Q: The target is an antibiotic biosynthesis monooxygenase family protein from an Aquabacterium species: MHITRINRFFAKPHLAEDLHEFLNSVLPTLRKAPGCQSAQLLRGKDDPHEFVLIEQWDSVAAHKSGAQIIPPDQFDVVLPMLAKPPTGSYYVAG

The starting binder is a nanobody, numbered sequentially along its chain: QVQLVESGGGLVQAGGSLRLSCAASGFTGVVWRMEWYRQAPGKEREGLARVNYGGHGTRYADSVKGRFTISRDNAKNTVYLQMNSLKPEDTAVYYCNVLVASRKKGAKDYWGQGTQVTVSA

Predicted structure:
């Protein structure tokens, strides 16, 4: 049993490589979070400024607890790199 | 006010070594990325080396790969360029560049004033 979390990020024009490096840098910590089954970073094939984090979690509660592992000061780094606010949603197997 | 203080430049004979430093202060946010550039007379400014906050994304220009090493001390917000096996062709003004990320000011690049490196034959 699992819940899928999909997060979307769009980099500002000159910051796509910085965002790519940032998102890659948080993957190891995210994968070790209690209840995280997997995490995968995808980059837009047609738009290299788009990034998607696809995560599998034991539950919504596990994801919410796992998100708190990322220190708040990392939002000071990632948010300024984005062209628009990030989005995220939960999904179940269809 | 953001300040970048560069040091370590000077005159050195070919084959010698120098270590450049650039300390960033006076900012709000995180210094995410630090880079070194150089510009020789009559030439375009050239990117040499880069390092991000976590040490990921370290990159070097082919012209300096194997001879120069970039590193950073996050506690001091200082970036270093260890330059070995220097050649007369390395003669240039060396600049540091940093990207500071903050919620208030966004992500902005800042440049140092530059430090002269002269390598004699």
């Amino acid at each position: 049993m699992h819940i899928t979390r999909i997060n979307r990020f769009f980099a500002k024009p000159h910051l796509a490589e910085d965002l790519h490096e940032f998102l890659n840098s948080v993957l190891p910590t995210l994968r070790k979070a209690p209840g995280c089954q997997s995490a995968q970073l995808l980059r837009g094939k047609d738009d290299p400024h788009e990034f998607v984090l696809i995560e599998q979690w034991d539950s919504v509660a596990a994801h919410k607890s796992g998100a708190q592992i990322i220190p708040p000061d990392q939002f000071d780094v990632v948010l300024p790199m984005l062209a628009k606010p990030p989005t995220g949603s939960y999904y179940v197997a269809g | 006010q953001v300040q970048l203080v560069e040091s370590g430049g000077g005159l050195v004979q070919a084959g010698g070594s120098l270590r450049l430093s650039c300390a960033a202060s006076g900012f709000t946010g995180v210094v995410w990325r630090m880079e070194w550039y150089r510009q020789a007379p009559g030439k375009e400014r050239e990117g040499l080396a880069r390092v991000n906050y976590g040490g990921h994304g370290t990159r070097y220009a082919d012209s300096v790969k194997g001879r120069f090493t970039i590193s950073r001390d996050n506690a001091k917000n200082t970036v270093y360029l260890q330059m070995n096996s220097l050649k007369p062709e390395d003669t240039a003004v060396y600049y540091c560049n940093v990207l500071v990320a903050s919620r208030k000011k966004g992500a902005k690049d800042y440049w140092g004033q530059g430090t002269q490196v002269t390598v004699s034959a």

How does it sit?

A: The structures and binding changes here are all computed predictions, not laboratory observations. The binder lies across a largely helical surface. In CDR1, its Trp32 hydrogen-bonds to target Asp18 and rests against Asp18, Glu21, Phe22, Val77 and Met81, while Val30 touches Val77. Binder Arg33, Arg50 and Arg59 form salt bridges in the acidic Asp18/Glu21 patch, where Asn52 adds a hydrogen bond. CDR3 covers target Leu15, Val77 and Pro80, and its Arg103 pairs with Asp76. This design is the first reference.

Q: What does V30P+R50K+R103Q do?

A: The mutant comes out far behind in the prediction, with no reliable pose. Proline constrains CDR1 beside target Val77, lysine shortens the reach toward Asp18 and Glu21, and glutamine removes the charge facing Asp76. Any of these could be responsible.

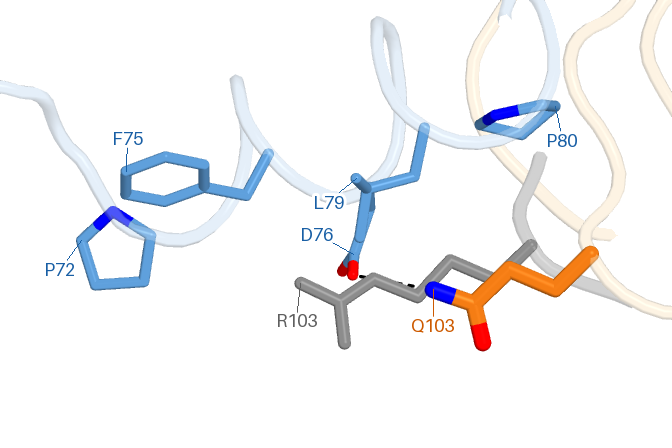
R103Q near target Asp76 and Pro80, with the old side chain gray, the new one orange and target residues blue. These views use one predicted model apiece and draw its polar contacts as dashes; the text follows the consensus of the predictions, so the two can differ.

Q: And V30M alone?

A: It is predicted to be harmless but no real help, so the reference stays. Methionine meets target Val77 as valine does, although binder Trp32 loses its hydrogen bond to Asp18. The extra length seems to add nothing.

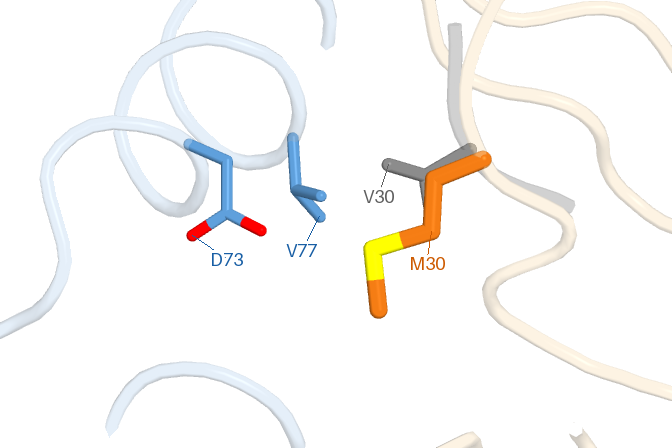
V30M beside target Asp73 and Val77.

Q: What about S102T in CDR3?

A: This mutant is less likely to bind, by the model. Serine only grazes target Asp76 and Pro80, and threonine only Pro80. Binder Ala107 gains a backbone hydrogen bond to Pro80, but Ala101 and Arg103 lose their packing against Val77 and Asp76. The added methyl may shift the loop.

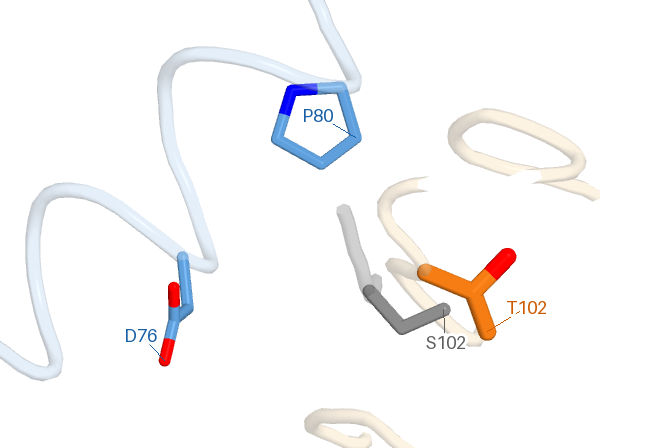
S102T with target Asp76 and Pro80.

Q: How does G106A fare?

A: It is predicted to be very harmful, leaving no dependable pose. Glycine just brushes target Pro80, so lost contact explains little. CDR3 may need its backbone freedom or small size here.

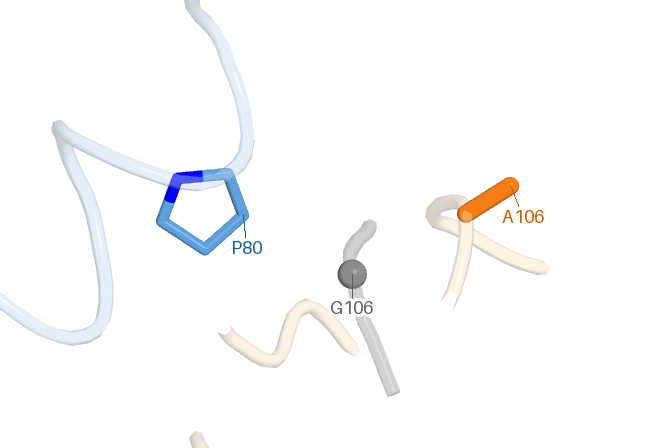
G106A next to target Pro80.

Q: And A107D?

A: It falls far behind in the prediction, and the model cannot place it confidently. Alanine rests on target Pro80, and a carboxylate probably suits that nonpolar neighborhood poorly.

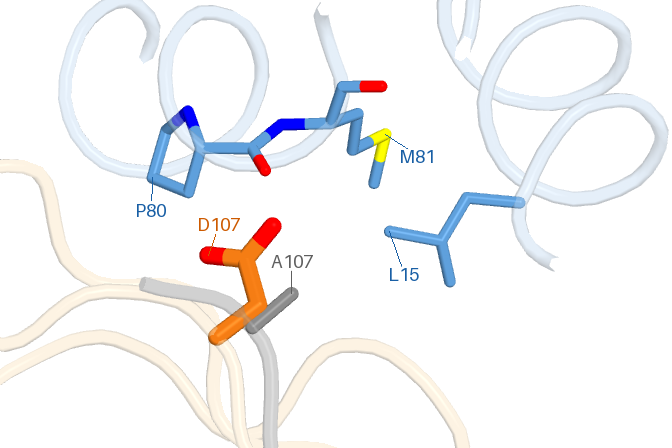
A107D, overlaid on the earlier design's pose, near target Leu15, Pro80 and Met81.

Q: What happens with N52T+A101L?

A: The mutant comes out ahead in the prediction and becomes the reference. Threonine keeps asparagine's hydrogen bond to target Glu21 and adds packing against it. Leucine retains alanine's contacts with Val77 and Pro80 and reaches Met81 too. The fuller fit apparently outweighs losing the Arg59 bridge to Glu21 and the packing of binder Leu99 on Leu15 and Ala107 on Pro80. Neither substitution can be credited alone.

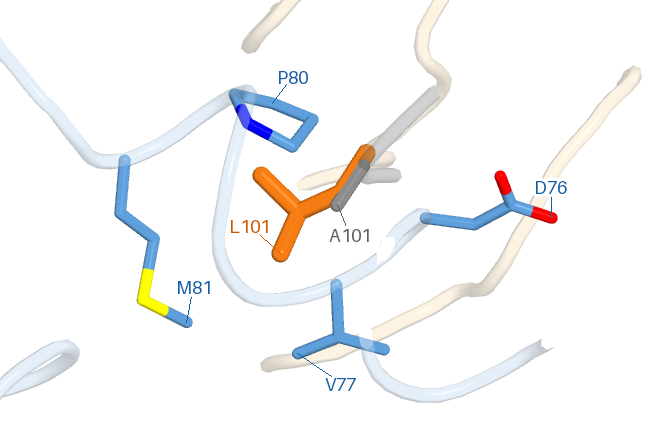
A101L among target Val77, Pro80 and Met81.

Q: How about L99F+R103P+G106S?

A: By the model, it is much less likely to bind. Phenylalanine settles against target Leu15, which leucine only skims, but proline abandons Asp76 and serine drifts from Pro80. Binder Val30 and Tyr53 pick up Asp76 and Asp73 respectively, while Arg50 loses its bridge to Asp18 and Thr52 its hydrogen bond to Glu21. This suggests an unfavorable shift across the interface.

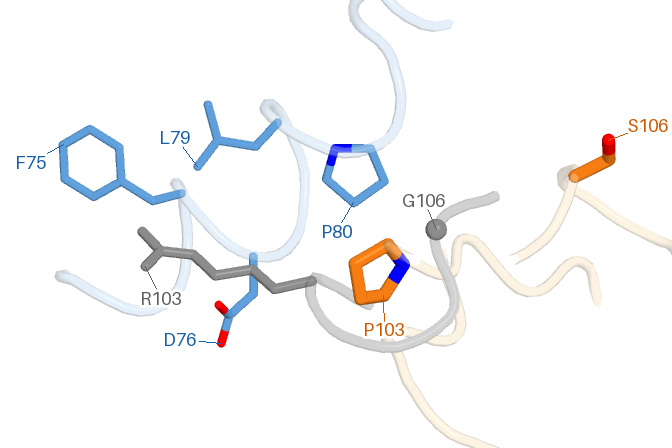
R103P and G106S near target Asp76 and Pro80.

Q: And T52R+L99N?

A: The pair is predicted to be strongly harmful, with no trustworthy pose. Arginine might seem suited to target Glu21, but it replaces a compact hydrogen-bonding residue and may crowd the binder's nearby arginines. Asparagine also puts a polar group near target Leu15, so the cause is uncertain.

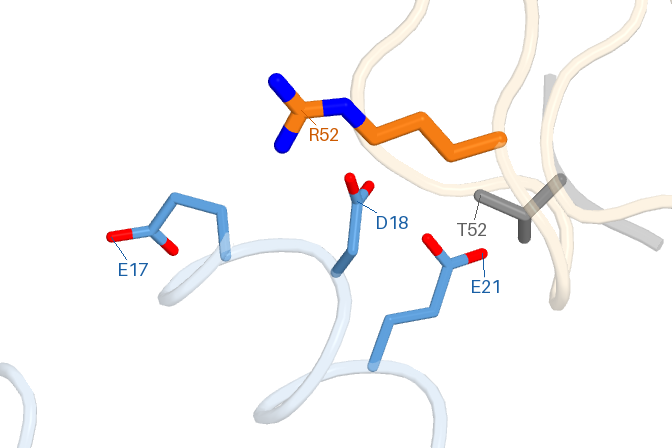
T52R facing target Glu17, Asp18 and Glu21.

Q: What does V30T change?

A: It comes out about level in the prediction and is not kept. Threonine, shaped much like valine, still touches target Val77, and binder Arg59 regains its bridge to Glu21. The position seems to tolerate a hydroxyl.

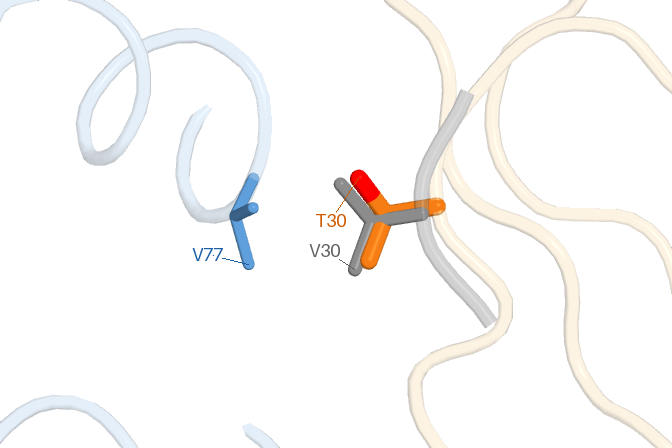
V30T beside target Val77.

Q: What of L101V+S102F?

A: This mutant is far less likely to bind, by the model, and its placement is unresolved. Valine shortens the side chain spanning target Val77, Pro80 and Met81, while phenylalanine adds bulk where serine hardly meets the target. Either could upset CDR3.

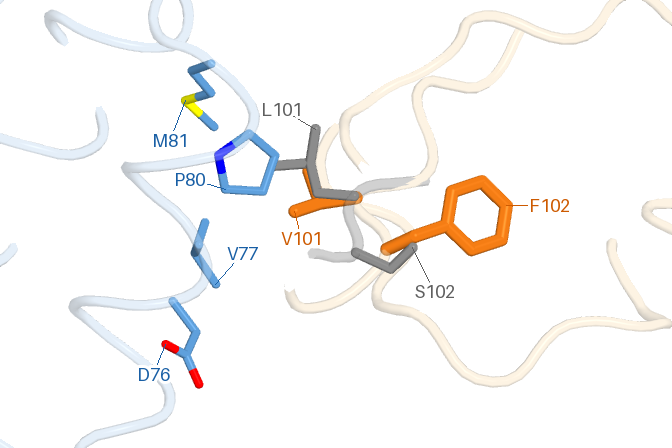
L101V and S102F near target Asp76, Val77, Pro80 and Met81.

Q: And G54L in CDR2?

A: It is predicted to be helpful, and the mutant becomes the reference. Glycine has no lasting target contact, whereas leucine lies against Glu21 and Ser25, and binder Arg59 gains a bridge to Glu17. Leucine plausibly covers unused surface, since even glutamate has a nonpolar stem to lean on.

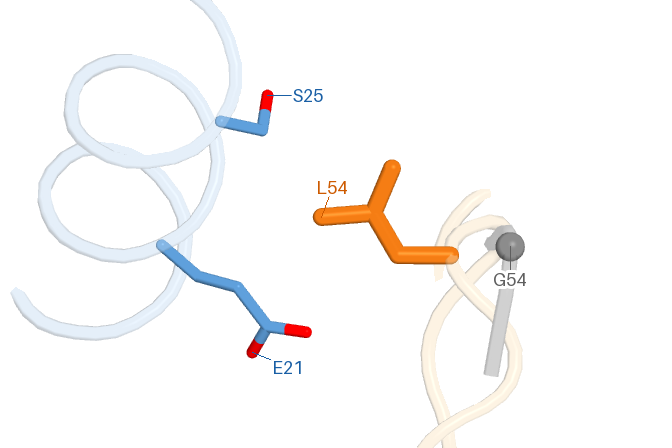
G54L with target Glu21 and Ser25.

Q: How does S102G do?

A: It comes out behind in the prediction. Serine grazes target Pro80, and glycine grazes both Pro80 and Asp76, so the contacts offer little explanation. Glycine may leave the loop too loose.

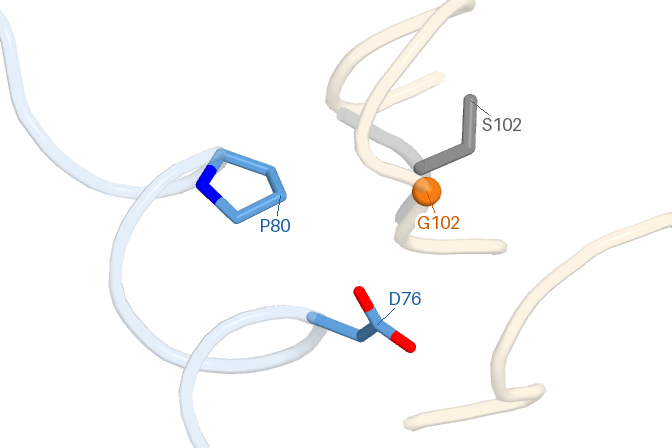
S102G near target Asp76 and Pro80.

Q: And S102F by itself?

A: The prediction puts it far behind. The ring makes only the same faint contact with target Pro80, and binder Arg59 loses Glu17. With threonine and glycine also trailing, serine probably supports the loop's shape. This substitution might also account for the earlier L101V+S102F result.

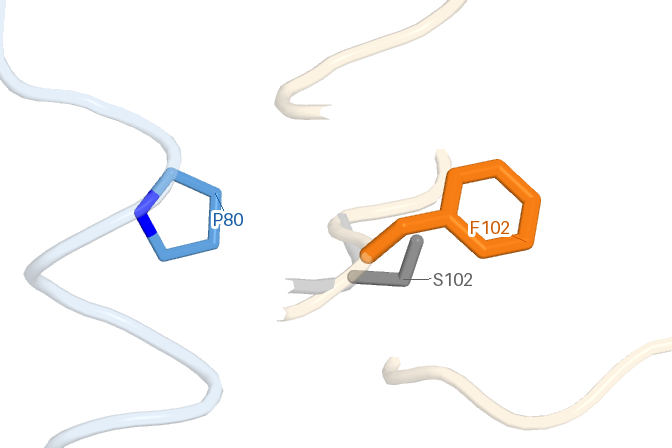
S102F beside target Pro80.

Q: What about L101P+G106S+A107I?

A: The combination is predicted to be very harmful. Proline keeps target Val77 and Pro80 but misses Met81. Serine, like glycine, skims Lys12 and Pro80, and isoleucine firms up alanine's faint contact with Leu15. Binder Arg103 loses its bridge to Asp76, hinting at a distorted CDR3.

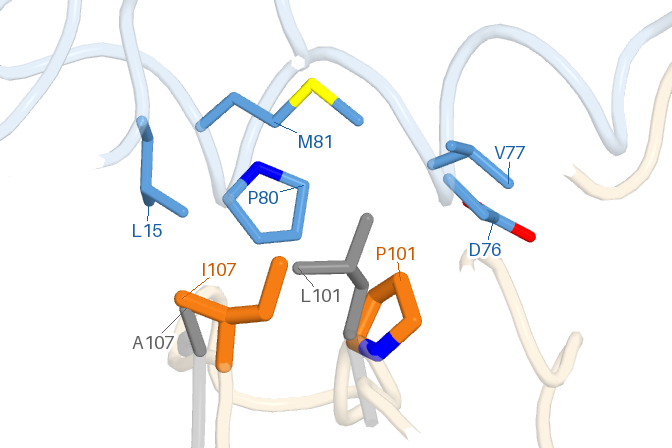
L101P and A107I among target Leu15, Val77, Pro80 and Met81.

Q: And V30D+T52V+L101F?

A: Binding is much less likely, by the model, and no convincing pose emerges. Aspartate brings charge to target Val77, valine cannot make threonine's hydrogen bond to Glu21, and phenylalanine may not fit leucine's place by Pro80 and Met81. Their effects cannot be separated.

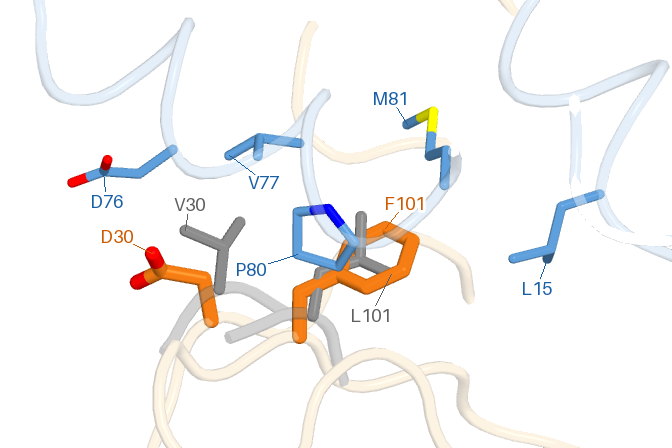
L101F and V30D near target Val77, Pro80 and Met81.

Q: How does Y53R+K104E+D109H turn out?

A: It comes out ahead in the prediction and becomes the reference. None of these binder positions holds a steady target contact before or after, and Arg50 loses its bridge to Glu21. The contacts do not explain the gain, though altered charge distribution or loop shape might.

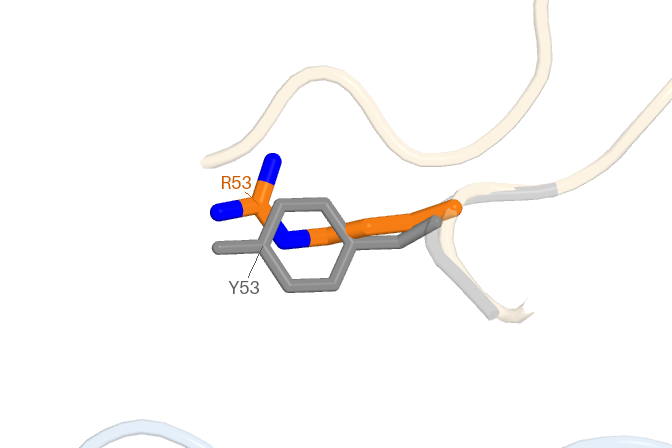
Y53R, with no target residue close enough to be drawn.

Q: What does G29A+A107D do?

A: The mutant lands far behind in the prediction. Binder position 29 stays clear of the target. Aspartate replaces alanine's light contacts with a bridge to target Lys12 and packing on Leu15. Binder Arg33 gains contacts with Asp18 and the His14 backbone, but Arg50 loses its Asp18 bridge and Thr52 shifts its packing from Glu21 to Asp18. Since A107D is also harmful alone in the earlier prediction, it is the likelier cause.

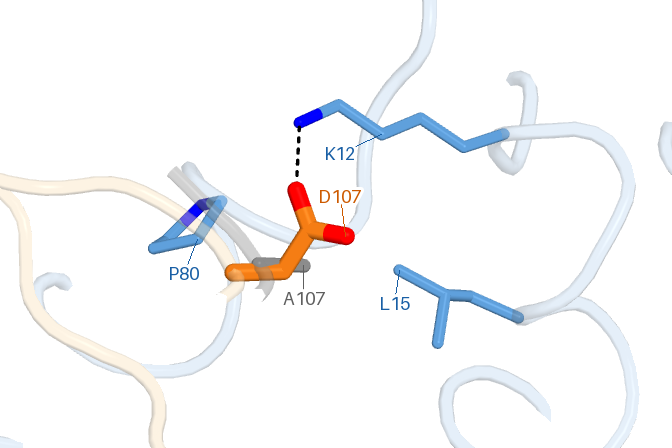
A107D with target Lys12, Leu15 and Pro80.

Q: Which design is best overall?

A: The one carrying N52T+Y53R+G54L+A101L+K104E+D109H, which is far more likely to bind than the start, by the model, and has a confidently predicted interface. Its sequence is: QVQLVESGGGLVQAGGSLRLSCAASGFTGVVWRMEWYRQAPGKEREGLARVTRLGHGTRYADSVKGRFTISRDNAKNTVYLQMNSLKPEDTAVYYCNVLVLSREKGAKHYWGQGTQVTVSA

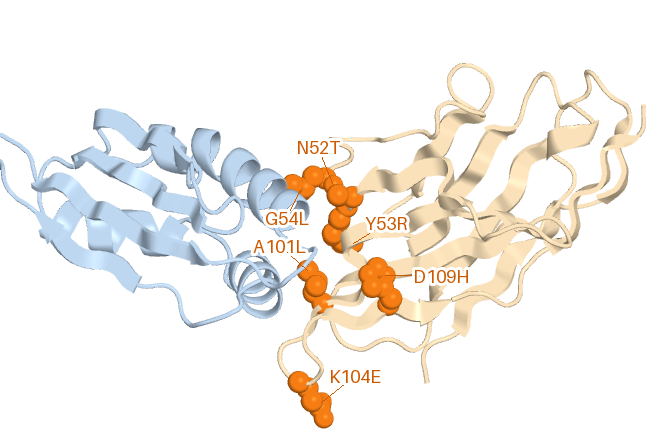
The whole final complex, with the target pale blue, the binder pale orange and side chains that differ from the start as orange spheres.

Q: What does this target want from a binder?

A: The predictions favor nonpolar cover for target Phe22, Val77, Pro80 and Met81, with positive charges facing the neighboring aspartates. Binder Trp32, never varied, links these regions by packing on Phe22, Val77 and Met81 while hydrogen-bonding to Asp18. Leu101 spans Val77, Pro80 and Met81, and position 30 meets Val77 with valine, threonine or methionine. Arg33 and Arg50 pair with Asp18, Arg103 pairs with Asp76, and the compact hydroxyl-bearing Thr52 engages Glu21. Leucine at 54 is favored too, although its packing is not among the final design's main contacts.

The predictions also favor keeping Ser102, Gly106 and Ala107, small residues that may preserve CDR3's shape. They disfavor bulk at 102, alanine at 106 and aspartate at 107. Prolines at 30, 101 and 103 also fare poorly in the model, though only alongside other substitutions. A new contact at the edge does not appear to compensate for disturbing the central ones.